# Side-chain changes in a minibinder against holo-[acyl-carrier-protein] synthase

The target is holo-[acyl-carrier-protein] synthase from Pelodictyon phaeoclathratiforme, possibly a single domain of it.

Target sequence: MEIGVDIVDLDRIEKAYNRYGVKFLQRFLSEEEITLCLQKPQVIASIAGRFAAKEAVVKALGTGFSSGVHWKSFAILNDKQGRPFVQPADAGCFPACGAIKISIAHDRHAAIATALIEWV

Starting binder, 79 residues: PSPEEIEAFKKIALRLALAKGEETRRRLGIRQPALVKLEQADDFLIVDMFYEAAPGKENGLGFVIYDLDTQRATFWVRR

Structure prediction before any mutation:
Amino acid sequence: MEIGVDIVDLDRIEKAYNRYGVKFLQRFLSEEEITLCLQKPQVIASIAGRFAAKEAVVKALGTGFSSGVHWKSFAILNDKQGRPFVQPADAGCFPACGAIKISIAHDRHAAIATALIEWV
Amino acid sequence: PSPEEIEAFKKIALRLALAKGEETRRRLGIRQPALVKLEQADDFLIVDMFYEAAPGKENGLGFVIYDLDTQRATFWVRR
């Protein structure tokens, strides 16, 4: 069982997004993720939460996955209840691992995300 | 800025990104050397940092934004 955690400053995300726009988002988000973030009431918090979640997942996976896990190897999407979940970019992205679970929270200053990986 | 100045800024951005990419990959325990690729936007440069995890497979290390107006770099790195 592996755990990853990350925290992201909302002001830092906001300044970058306001100054550099979608080109900034494209470095770490898929087009589907960008669409989801821009439709949320709290756009900056949504972006920051996903950045933190991607960092948390990558930390939990560790460097042992040399076959190509990085920020754009997967997407952070929402289920019917609005809960975030990890969707691999393709079927082979996370070899030999169990379920990946994430949780995201924020206040007005920061977003935090946790990732839990259960090995089978 | 003039075309000559932009080319100078590109060299600076590439050097900063390569140094940061090397720092990042070492901190993460990655043995492959850092590589960089620059993209120019209207008034800023983006330099993606990555390594070749396997033949034809590039893993990201983060990116650097070099602002042409302020001449400052902002680092977005894997931790």
């Amino acid at each position: 069982m592996e755990i990853g955690v990350d925290i992201v400053d909302l002001d830092r995300i906001e300044k970058a997004y306001n100054r550099y726009g979608v080109k900034f988002l494209q470095r770490f988000l898929s087009e589907e993720e960008i669409t989801l973030c821009l439709q949320k009431p709290q756009v900056i918090a949504s972006i920051a939460g996903r950045f933190a979640a991607k960092e948390a997942v990558v930390k939990a996976l560790g460097t042992g996955f040399s076959s190509g896990v990085h920020w754009k190897s997967f997407a952070i999407l929402n289920d019917k209840q609005g809960r975030p979940f990890v969707q691999p970019a393709d079927a082979g992205c996370f070899p030999a691992c169990g379920a990946i679970k994430i949780s995201i929270a924020h206040d007005r200053h920061a977003a935090i995300a946790t990732a839990l990986i259960e090995w089978v | 800025p003039s075309p000559e100045e932009i080319e100078a800024f590109k060299k600076i951005a590439l050097r900063l990104a390569l140094a940061k990419g090397e720092e990042t990959r070492r901190r993460l325990g990655i043995r492959q050397p850092a590589l960089v690729k620059l993209e120019q936007a209207d008034d800023f440069l983006i330099v993606d940092m990555f390594y070749e995890a396997a033949p034809g497979k590039e893993n990201g290390l983060g990116f650097v934004i070099y602002d042409l107006d302020t001449q400052r770099a902002t680092f977005w790195v894997r931790r």

The site is mostly helical. It includes the target's basic R12, R19, K23 and R27, aromatic Y20, F24, F28 and F51, acidic D6 and E55, and a loop from G68 to K72. All structures and outcomes here are computed, and none has been checked by experiment. Each variant is made from the running best, initially the starting binder, and compared with it.

## Variant 1: G60->I

Problem: What happens when a glycine in the binder's third strand becomes isoleucine?

Solution: Predicted affinity falls. G60 only grazes target H70, whereas I60 rests on target W71 and forms a backbone hydrogen bond with V69. However, salt bridges to target K23 and R19 disappear elsewhere, which may outweigh the local gain.

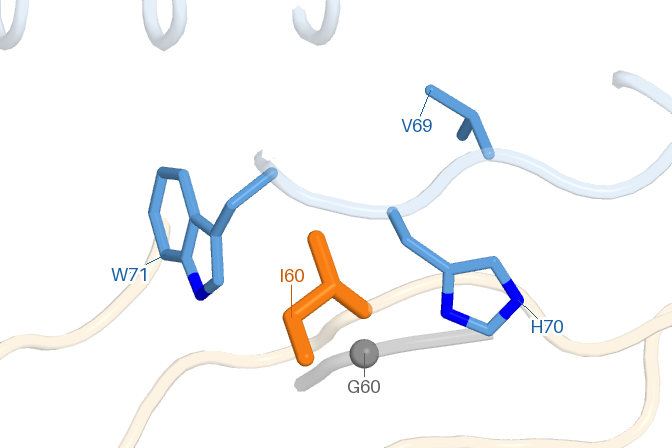
G60->I near target V69, H70 and W71, with the old residue gray, the new one orange and the target's residues blue. Throughout, dashed lines are the polar contacts of just the one model drawn; the description keeps to bonds found in a majority of the models.

## Variant 2: A53->N + T74->Y

Problem: How do larger, polar side chains fare in the second and fourth strands?

Solution: The pair is predicted to destabilize the complex greatly. Neither original residue touches the target consistently, and the variant cannot be placed reliably, so contacts do not explain the loss.

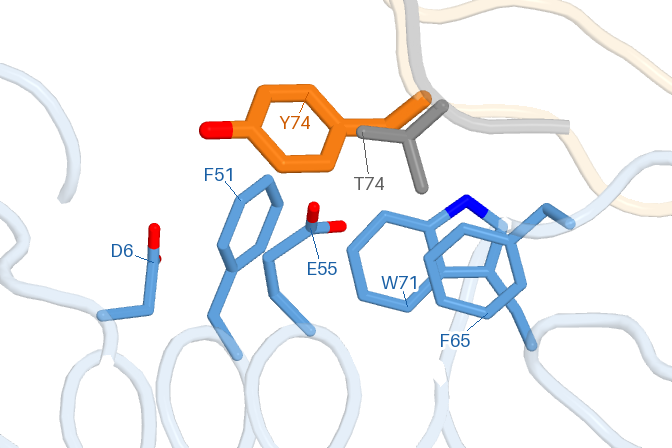
T74->Y with target D6, F51, E55, F65 and W71, the old binder overlaid on the new pose.

## Variant 3: D43->Q + D67->S

Problem: What if two aspartates, in a loop and the third strand, become neutral?

Solution: Predicted affinity falls sharply. Both form salt bridges with target R19, and binder D67 also hydrogen-bonds to target Y20. Neither replacement holds a lasting contact. Negative charge beside this arginine probably matters, though the two changes cannot be separated.

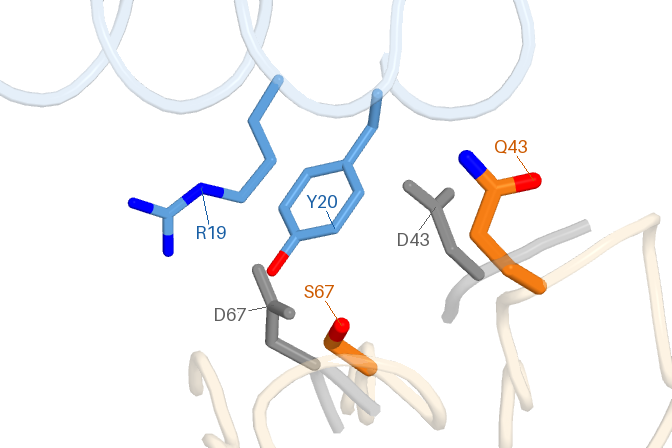
D43->Q + D67->S with target R19 and Y20.

## Variant 4: F63->M + R79->N

Problem: What follows from methionine in the third strand and asparagine at the binder's C-terminus?

Solution: Predicted affinity falls steeply, and the binding mode becomes uncertain. Binder F63 had nestled among target F24, R27, F28 and W71, while binder R79 paired with target D6 and E55. Flexible methionine may fill an aromatic pocket less well than a ring, but either change could be responsible.

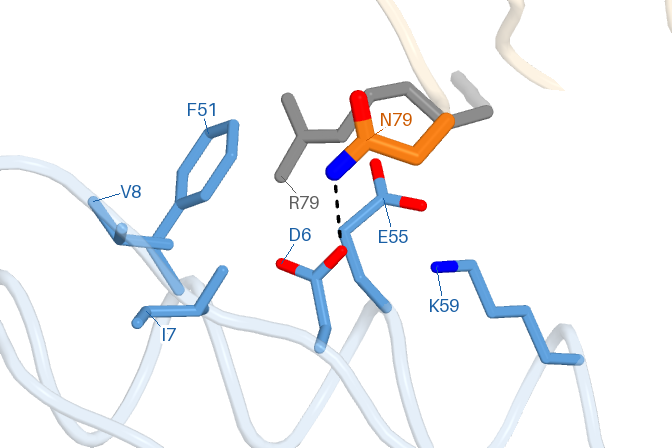
R79->N with target D6, I7, V8, F51, E55 and K59.

## Variant 5: L28->S + W76->Q

Problem: Suppose hydrophobic residues in the first helix and fourth strand turn polar. What then?

Solution: This is predicted to destabilize the complex severely, leaving no dependable arrangement. Binder L28 only brushed target T63, but binder W76 covered target R12, I13, A16, F24 and F51. Losing that broad ring is the likelier cause, although it is not tested alone.

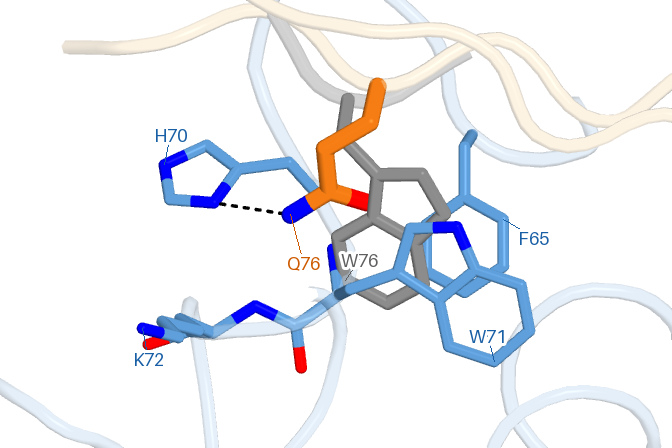
W76->Q with target F65, H70, W71 and K72, the old binder overlaid on the new pose.

## Variant 6: N59->A + G60->I + F75->Y

Problem: How does the third-strand isoleucine fare with a smaller neighbor and a fourth-strand tyrosine?

Solution: Predicted affinity stays about level, so the starting binder remains the running best. Binder I60 meets target V69, H70 and W71, while binder A59 keeps target G68 but loses H70. The tyrosine retains the backbone bond to target R12. This time the salt bridges survive, perhaps because alanine helps accommodate the isoleucine.

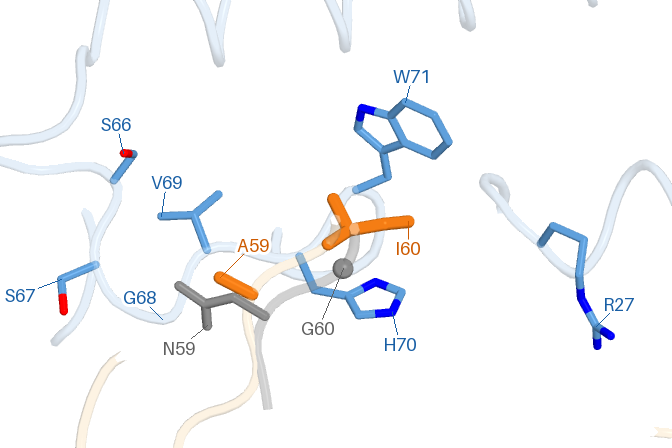
N59->A + G60->I with target R27 and S66 through W71.

## Variant 7: D43->Q + R78->K

Problem: What if one binder loop loses a charge and another swaps arginine for lysine?

Solution: A large fall in predicted affinity follows, with no trustworthy placement. Binder D43 had paired with target R19, and binder R78 lay against target W71. Lysine lacks arginine's flat guanidinium group, which suits aromatic faces, so both changes may contribute.

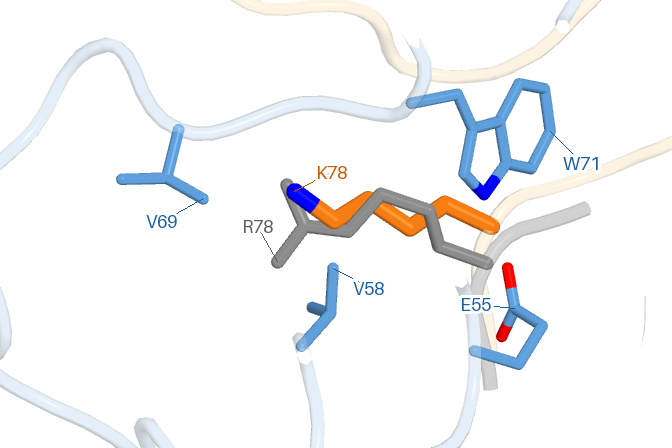
R78->K with target E55, V58, V69 and W71.

## Variant 8: A8->I + N59->A + G60->I

Problem: What does the third-strand pair do alongside an isoleucine in the first helix?

Solution: Predicted affinity rises slightly, and all three changes enter the running best. Binder A59 touches target G68 and H70, as asparagine did, while binder I60 spreads over target H70, W71 and K72. Binder position 8 makes no lasting contact before or after. Fuller packing against the target loop may help, but no single change can be credited.

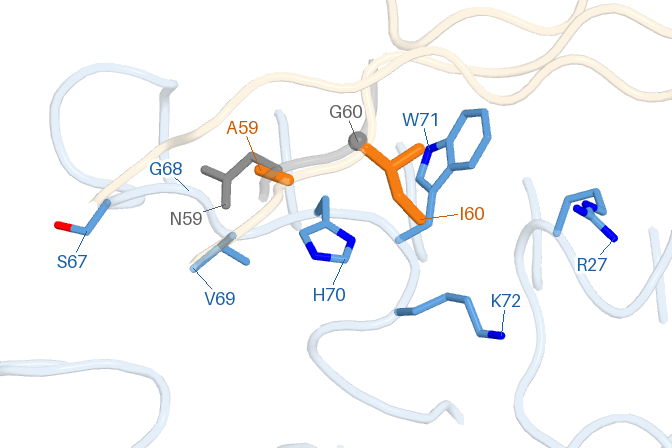
N59->A + G60->I with target R27 and S67 through K72.

## Variant 9: Y51->H

Problem: Does a smaller ring in the second strand matter?

Solution: Predicted affinity hardly moves, and the change is not kept. Tyrosine only skims target G68 and histidine has no regular partner, suggesting a peripheral position.

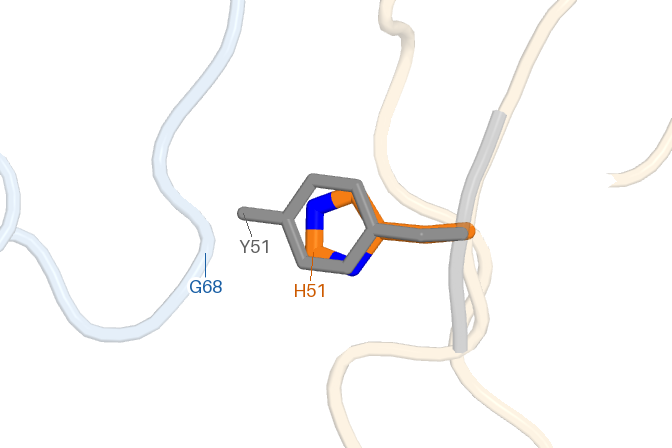
Y51->H with target G68.

## Variant 10: R79->Q

Problem: What happens when the terminal arginine becomes neutral glutamine?

Solution: Predicted affinity is essentially unchanged, so the running best stands. Arginine forms salt bridges with target D6 and E55 but sits near the target's positive R12 and K59. Glutamine lies against E55 and keeps the backbone bond to it. Lost attraction and relieved repulsion may cancel.

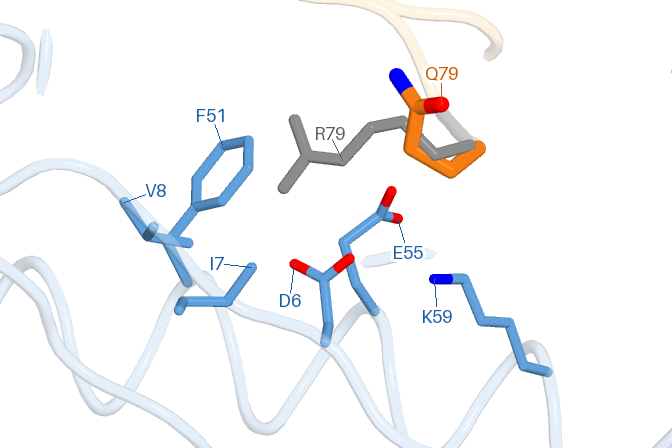
R79->Q with target D6, I7, V8, F51, E55 and K59.

## Variant 11: A41->H + R79->Q

Problem: And if that glutamine comes with a histidine in a binder loop?

Solution: Together they are predicted to stabilize the complex, and both are carried forward. Binder H41 leans on target K23, where alanine had no lasting contact, although binder E39 loses its salt bridge to that lysine. Glutamine here also hydrogen-bonds to target D6. Since R79->Q alone is neutral, histidine probably supplies the gain.

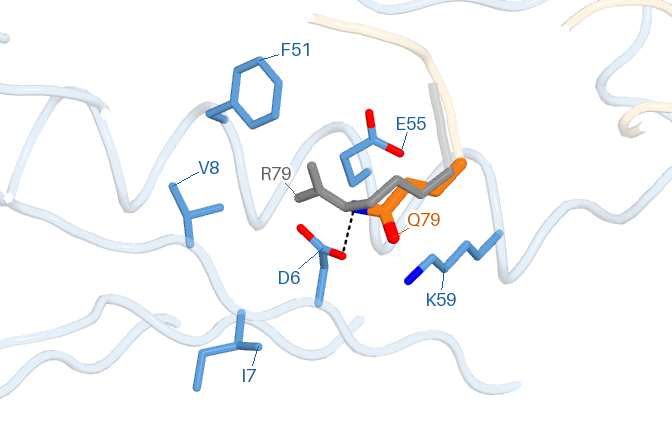
R79->Q among target D6, I7, V8, F51, E55 and K59.

## Variant 12: F75->Y

Problem: What does one added hydroxyl in the fourth strand do on its own?

Solution: It brings a slight rise in predicted affinity and joins the running best. Both residues make the same backbone hydrogen bond to target R12, so the contacts leave the gain unexplained.

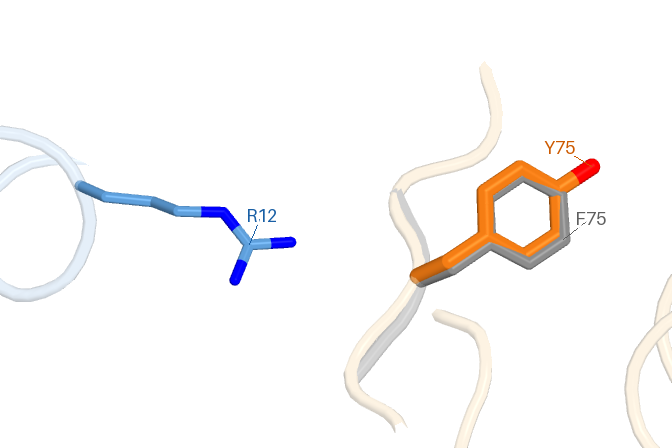
F75->Y with target R12.

## Variant 13: D48->E

Problem: What if a second-strand acid keeps its charge and grows by one methylene?

Solution: The change is predicted to destabilize the complex greatly, and the binder's position becomes uncertain. Aspartate had formed a salt bridge with target R27. That pairing may depend on reach as well as charge.

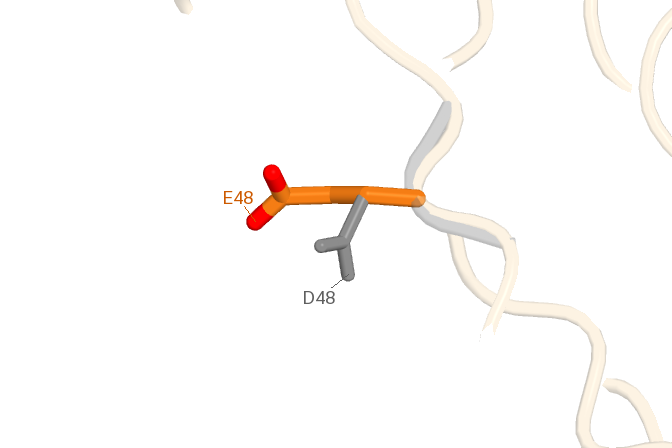
D48->E, the old binder overlaid on the new pose, with no target residue near enough to draw.

## Variant 14: Q79->R

Problem: With binder H41 and Y75 in place, what does restoring the terminal arginine do?

Solution: Predicted affinity holds about steady, and glutamine stays. Beyond the shared backbone bond to target E55, arginine regains salt bridges to target D6 and E55, along with its closeness to R12 and K59. Again the effects seem to balance.

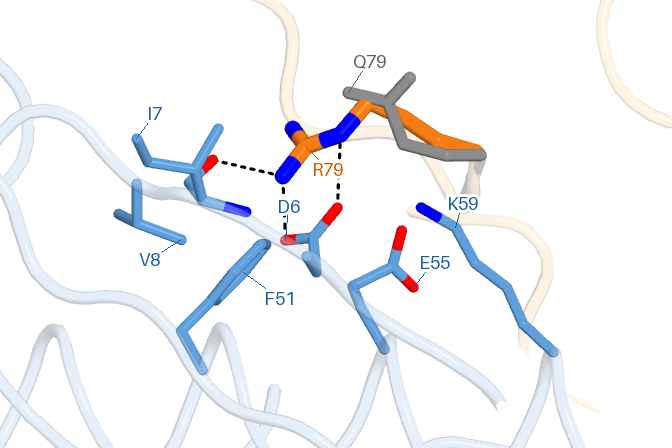
Q79->R with target D6, I7, V8, F51, E55 and K59.

## Variant 15: H41->W + Y51->Q + W76->Q

Problem: How does the binder fare with tryptophan in a loop and glutamines replacing two strand aromatics?

Solution: Predicted affinity falls a long way, with no reliable binding mode. Binder H41 had rested on target K23, binder Y51 was marginal, and binder W76 filled the patch around target F24 and F51. Both variants containing W76->Q fare badly, which implicates it without isolating it.

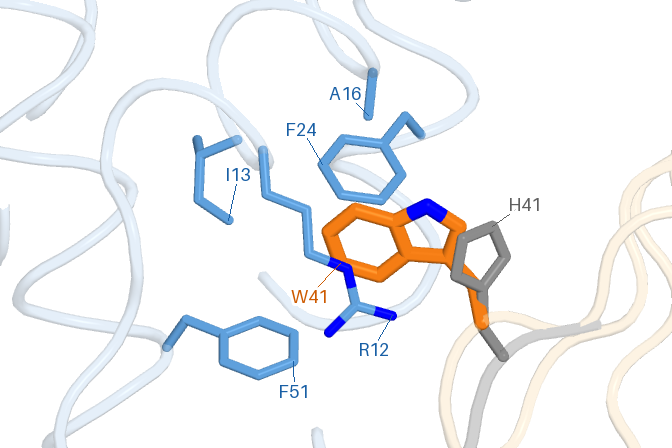
H41->W, the old binder overlaid on the new pose, with target R12, I13, A16, F24 and F51 drawn.

## The overall best and what the target wants

Variant 12 is the overall best, carrying A8->I + A41->H + N59->A + G60->I + F75->Y + R79->Q. Its predicted affinity is far above the starting binder's, and its interface is modelled with confidence.

Final sequence: PSPEEIEIFKKIALRLALAKGEETRRRLGIRQPALVKLEQHDDFLIVDMFYEAAPGKEAILGFVIYDLDTQRATYWVRQ

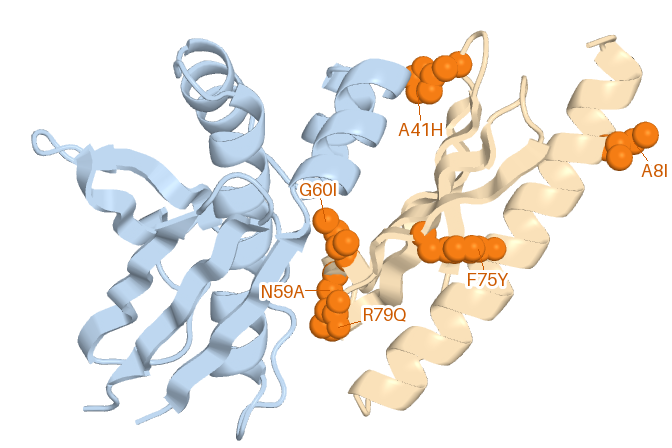
The whole final complex, target pale blue and binder pale orange, with side chains that differ from the start as orange spheres.

The predictions favor large aromatics at binder positions 63 and 76, over the hydrophobic surface around target F24, and acids at binder 43, 48 and 67, facing target R19 and R27. Binder R78 against target W71 also appears worth keeping. Of these, only position 48 is tested alone, and there aspartate is strongly preferred to glutamate.

Around that core, they favor binder H41 against target K23, tyrosine at binder 75, and binder A59 and I60 against the target loop, in combination with binder I8. Binder position 51 accepts tyrosine or histidine, and 79 arginine or glutamine. The predictions argue against introducing I60 alone, neutralizing the acids near target R19, lengthening binder D48, or replacing the core rings with flexible or polar side chains.